# Fitting a minibinder to an alpha/beta hydrolase

The surface covered by this binder includes a long, largely hydrophobic helix near the target's N-terminus and a neighbouring patch of loops and short helices bordered by arginines. The target is an alpha/beta hydrolase fold-3 domain-containing protein from Dikarya, and the binder is a 75-residue minibinder with three helices. All structures and binding effects here are computed, not measured.

Target sequence: MFSFLAYCYLKTVAVLLRSIIALGGRIAGRPVPRPDEVRHIASRDPWRTIKIHVYHPAKSIKEPRPVLINFHGSGFLLPMHGSDTEFCQTISNNTQYTVLDVPYRLAPENPFPAALNDVEDAIKYALLCSKEFDRTRICLSGFSAGGNLVLAASATLFPPNTFHALIAFYPALDLASDAATKVAPDPKGRVIPIPVARLFNRCYVPPGVDRRDPRISPKYADLERFPHRMLMITAEGDSLALEGEDLARNLGKLPGRHVVSERMAGCNHAWDKRTQAGTPQREARDRAYAMAVDMLNEA

Starting binder: RRRRRFDDDSDLDNPWNVLYLMFDDEDGDEFEWYLKQIFRVASRATKKMLASGKYDEKSRKIIRTIFASLAILAL

Each mutant is made from the best design so far, called the reference, and compared with it. Substitutions are always in the binder and carry forward only when they improve predicted binding.

## L73A

Binder L73, in helix 3, rests against target Y9, T12 and V13. Is L73A predicted to strengthen or weaken binding?

Result: Predicted to weaken it. The mutant cannot be placed reliably on the target, so its contacts are unknown. Alanine is probably too short to cover this end of the target helix.

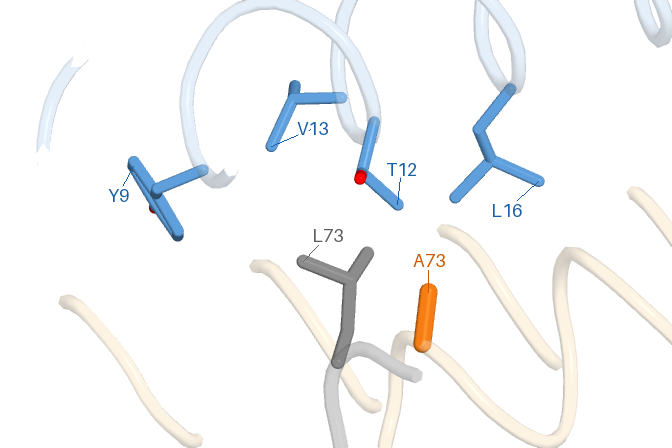
L73A laid onto the reference pose, with the old side chain gray, the new one orange, and target Y9, T12, V13 and L16 blue. Each close-up shows one of several predicted models, with close polar atoms joined by dashes; the text goes by what most predictions agree on, which may be fewer bonds.

## A45Y

Binder A45, in helix 2, touches target L23. Up, down, or flat: predicted binding after A45Y?

Result: Down. No dependable bound arrangement emerges. A large, rigid aromatic ring may not fit between the binder and target helices.

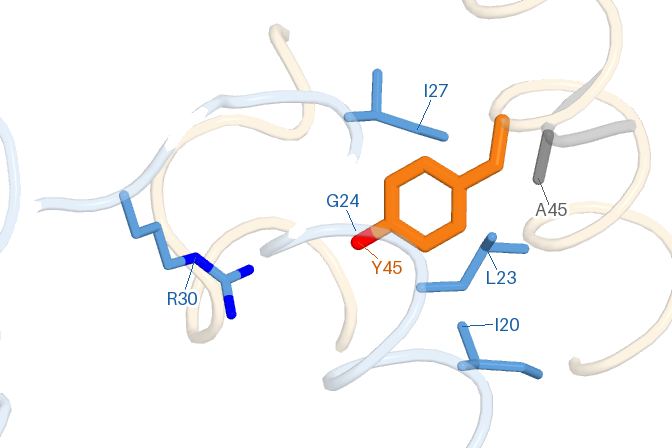
A45Y beside target I20, L23, G24, I27 and R30.

## Y34M

Binder Y34, in helix 2, only grazes target V13 and L199. Would Y34M be expected to bind any differently from the reference?

Result: No, essentially no differently. Methionine brushes target Y9. Elsewhere, binder D13 trades a backbone hydrogen bond to target R274 for a salt bridge, and binder L19 meets target F200. One marginal contact seems to serve as well as another.

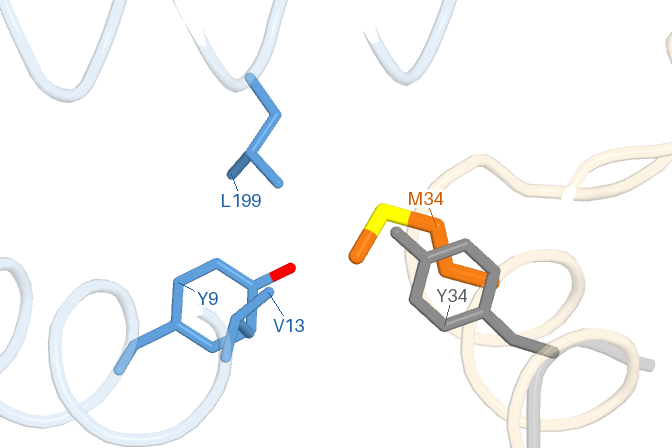
Y34M with target Y9, V13 and L199.

## Y20D

Binder Y20, in helix 1, lies against target R190 and P193 and hydrogen-bonds to the R190 backbone. Is Y20D predicted to strengthen or weaken binding?

Result: Neither; predicted binding stays about the same. Aspartate forms salt bridges with target R190 and R274, but the P193 contact and the bond to the R190 backbone disappear, as does binder D13's backbone bond to R274. These gains and losses may roughly cancel.

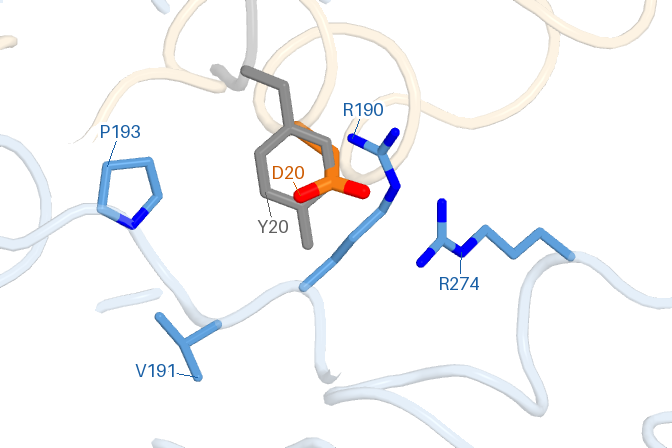
Y20D among target R190, V191, P193 and R274.

## R5D

Binder R5, in the N-terminal loop, has no lasting contact with the target. Up, down, or flat: predicted binding after R5D reverses its charge?

Result: Flat. The mutant's placement is uncertain, so its contacts cannot explain the apparent tolerance.

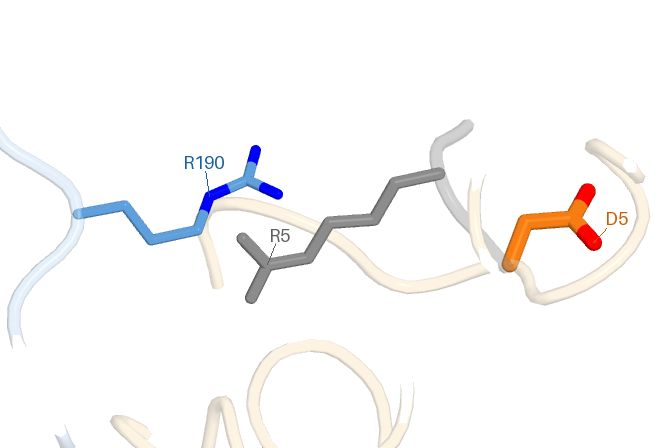
R5D laid onto the reference pose, with target R190.

## L73K

L73K puts a long, charged side chain where the binder's leucine meets target Y9, T12 and V13. Would this mutant be expected to bind any differently from the reference?

Result: Yes, more weakly, with no reliable bound structure. Since alanine and lysine both fall short, the position probably needs hydrophobic bulk as well as reach.

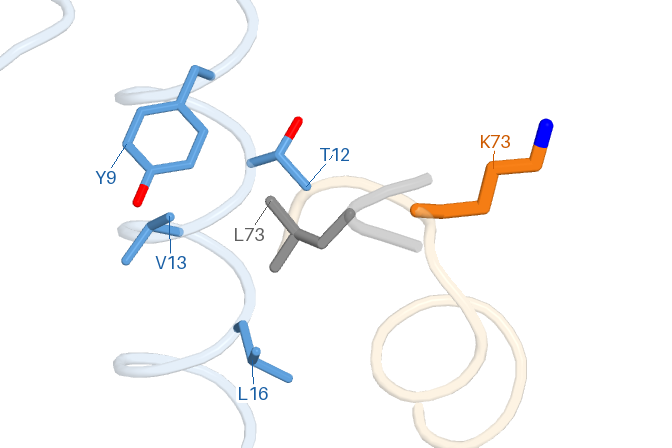
L73K overlaid on the reference pose, with target Y9, T12, V13 and L16.

## W16F and I66A

Binder W16, in helix 1, contacts target I192, H269 and A270, while binder I66, in helix 3, contacts target L16, S19 and I20. Are W16F and I66A together predicted to strengthen or weaken binding?

Result: Predicted to weaken it. How the mutant sits on the target is unclear. Both substitutions shrink hydrophobic side chains and may leave gaps, but neither can be blamed individually.

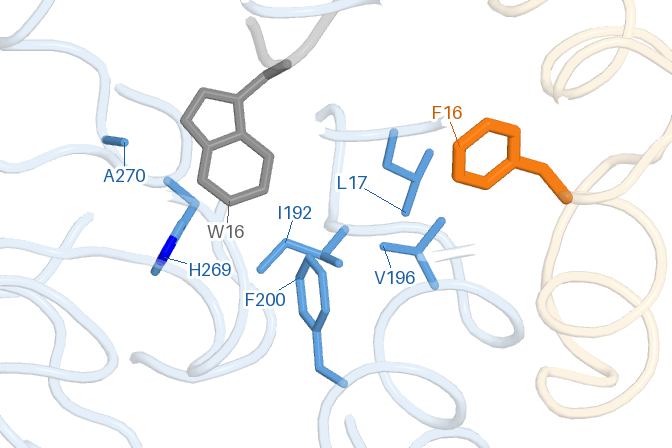
W16F laid onto the reference pose, with target L17, I192, V196, F200, H269 and A270.

## D13S

Binder D13, in the loop before helix 1, touches target A28 and R274 and makes a backbone hydrogen bond to R274. Up, down, or flat: predicted binding after D13S?

Result: Up, and this mutant becomes the reference. S13 touches target R30 and R274, with a backbone hydrogen bond to R30 and a hydrogen bond to R274. Binder L12 gains contact with target G24, binder W16 with target M80, and binder N14 bonds to the backbone of target A270. A small, neutral, polar residue may let the whole loop settle closer.

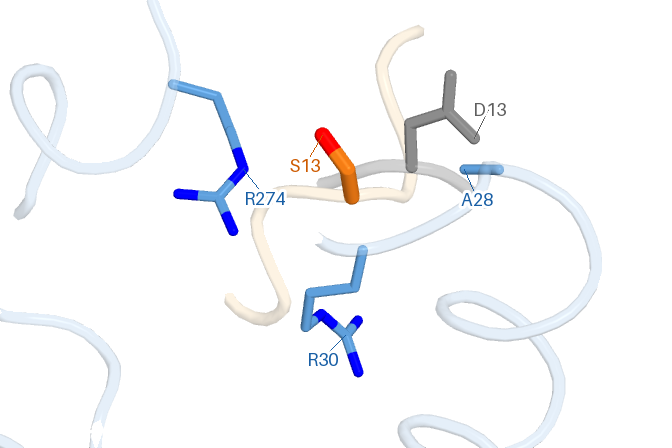
D13S with target A28, R30 and R274.

## W16Y

Binder W16 now nestles among target M80, I192, F200, H269 and A270. Would W16Y be expected to bind any differently from the reference?

Result: Yes, more weakly. Tyrosine keeps I192, H269 and A270 but loses M80 and F200, and binder L12 and P15 lose their contacts with target R30. The smaller, more polar ring apparently cannot fill the space that tryptophan does.

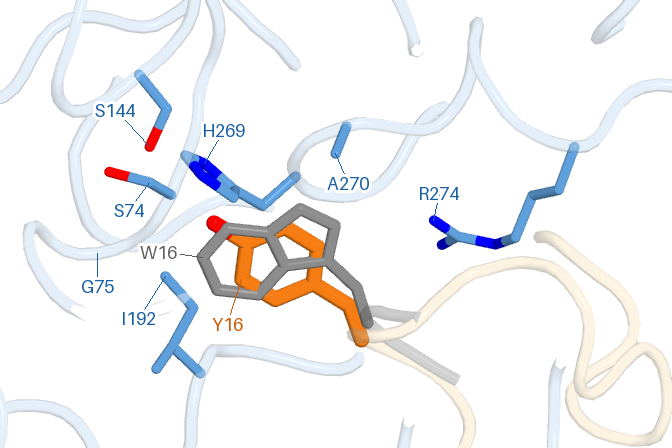
W16Y with target S74, G75, S144, I192, H269, A270 and R274.

## Y34I

In the current reference, binder Y34 leans on target P195. Is Y34I predicted to strengthen or weaken binding?

Result: Predicted to weaken it, with no trustworthy picture of the new contacts. Methionine is tolerated here in the starting design, so losing the ring may not be the cause. Isoleucine branches close to the backbone and may fit this helical site less well.

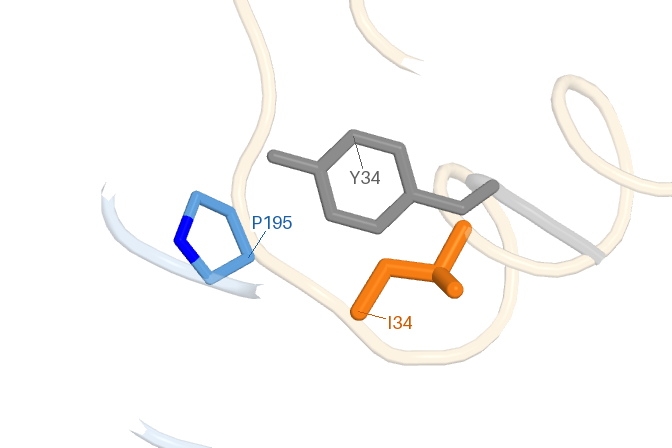
Y34I beside target P195.

## L50K and K58E

Binder L50, in helix 2, makes no consistent target contact. Binder K58, in helix 3, lies against target R26, putting like charges close together. Up, down, or flat: predicted binding after L50K and K58E?

Result: Up by a large margin, and both substitutions join the reference. K50 still lacks a steady partner, while E58 lies against R26. Farther away, binder F31 gains target L16 and L17, and binder E32 hydrogen-bonds to target Y9. Relief of charge repulsion is a plausible reason, although neither substitution is tested alone.

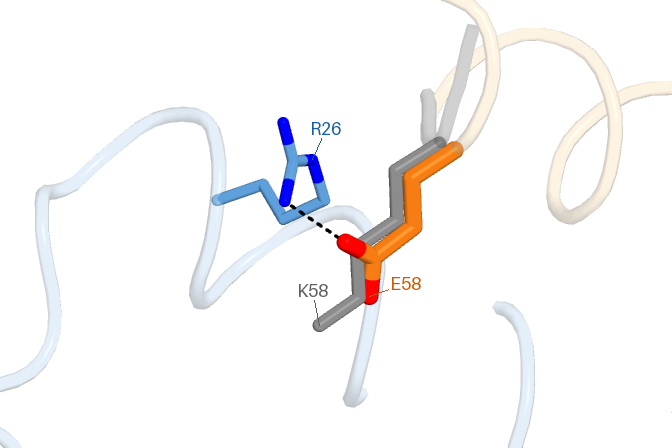
K58E beside target R26.

## W16Y in the updated reference

With L50K and K58E in place, binder W16 still contacts target M80, I192, F200, H269 and A270. Would W16Y be expected to bind any differently from this reference?

Result: Yes, far more weakly. Tyrosine again loses M80 and F200, binder L12 and P15 again release target R30, and binder F6 loses target E236. The repeated pattern suggests that tryptophan both fills its site and steadies the preceding loop.

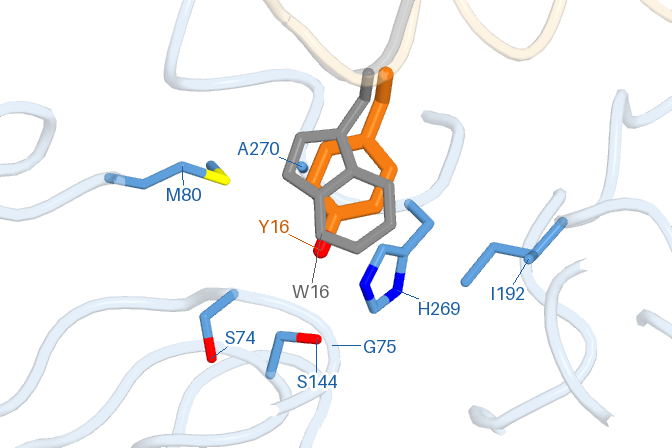
W16Y with target S74, G75, M80, S144, I192, H269 and A270.

## A45L

Binder A45 now only just reaches target L23 and I27. Is A45L predicted to strengthen or weaken binding?

Result: Predicted to strengthen it, so A45L is carried forward. Leucine packs against both residues. Binder L19 and M22 gain target L17 and binder M49 gains target R26, though binder F31 loses target L16 and L17. Given the earlier outcome with tyrosine, this gap seems to suit a medium-sized aliphatic side chain.

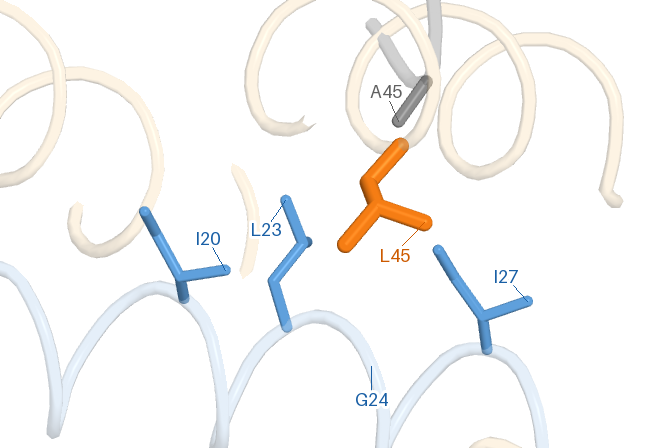
A45L with target I20, L23, G24 and I27.

## F31Y

Binder F31, in helix 2, now rests on target V13. Up, down, or flat: predicted binding after F31Y adds a hydroxyl?

Result: Down. The ring contacts target Y9 instead, and binder E32 loses its hydrogen bond to Y9. The hydroxyl may be unwelcome in these nonpolar surroundings, shifting the ring at a cost that a new contact between binder F6 and target N268 does not repay.

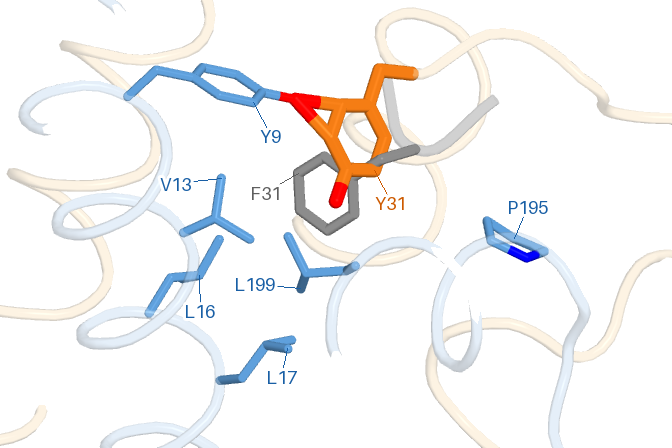
F31Y among target Y9, V13, L16, L17, P195 and L199.

## M49K

Binder M49, in helix 2, spans target L23, R26 and I27. Would M49K be expected to bind any differently from the reference?

Result: Yes, far more weakly. Lysine retains only I27, and binder L19, F31 and E32 lose their contacts with target L17, V13 and Y9, respectively. A positive charge on a hydrophobic patch beside R26 probably unsettles packing along the target helix.

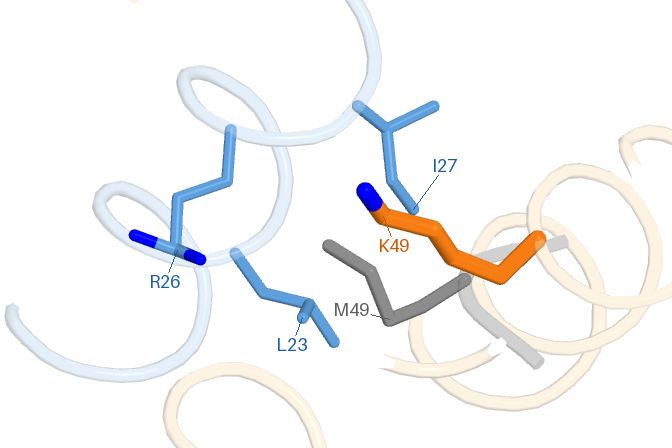
M49K with target L23, R26 and I27.

## M22L

Binder M22, in helix 1, touches target L17 and I20. Is M22L predicted to strengthen or weaken binding?

Result: Neither; predicted binding stays about the same, and methionine stays. Leucine keeps I20 but loses L17. Binder R5 also loses its bond to target Q281, and binder F6 its contacts with target D186 and K188. Hydrophobic cover of I20 may suffice, though the contacts do not explain why these losses cost so little.

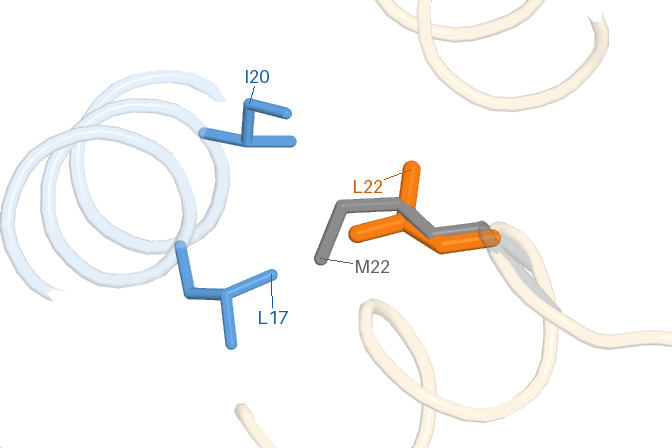
M22L with target L17 and I20.

## D13S, A45L, L50K and K58E together

The best design overall carries these four substitutions. It is predicted to bind far better than the starting binder, and its interface is modelled with confidence.

Final binder: RRRRRFDDDSDLSNPWNVLYLMFDDEDGDEFEWYLKQIFRVASRLTKKMKASGKYDEESRKIIRTIFASLAILAL

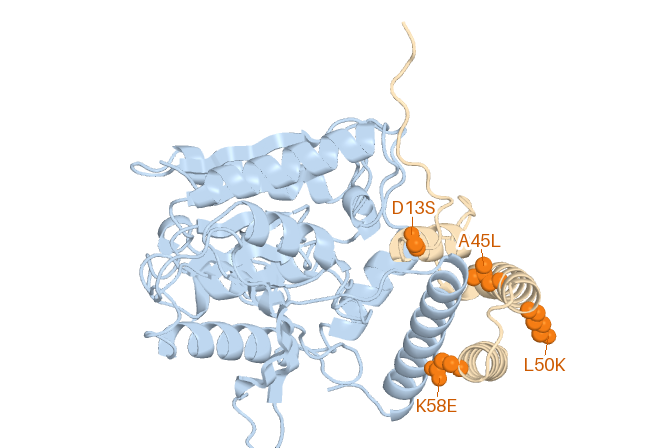
The final complex, with the target pale blue, the binder pale orange, and the side chains changed by D13S, A45L, L50K and K58E as orange spheres.

## What does this target want from a binder?

The predictions favor hydrophobic cover along the target's N-terminal helix: leucine at binder position 45 and methionine at 49 over target L23 and I27, phenylalanine at 31 against target V13, and leucine at 73 against target Y9, T12 and V13. Binder I62, I63, I66 and L70 fill out this modelled face, although none is tested alone.

At the neighbouring patch, they favor tryptophan at binder position 16, reaching target M80 and F200, and a small hydrogen-bonding serine at 13, between target R30 and R274. Near target R26, they favor glutamate at binder position 58, on evidence shared with L50K. Binder positions 20, 22 and 34 tolerate aspartate, leucine and methionine, respectively.

For predicted binding, the things to avoid are lysine at binder position 49 or 73, alanine at 73, isoleucine at 34, and tyrosine at 16, 31 or 45.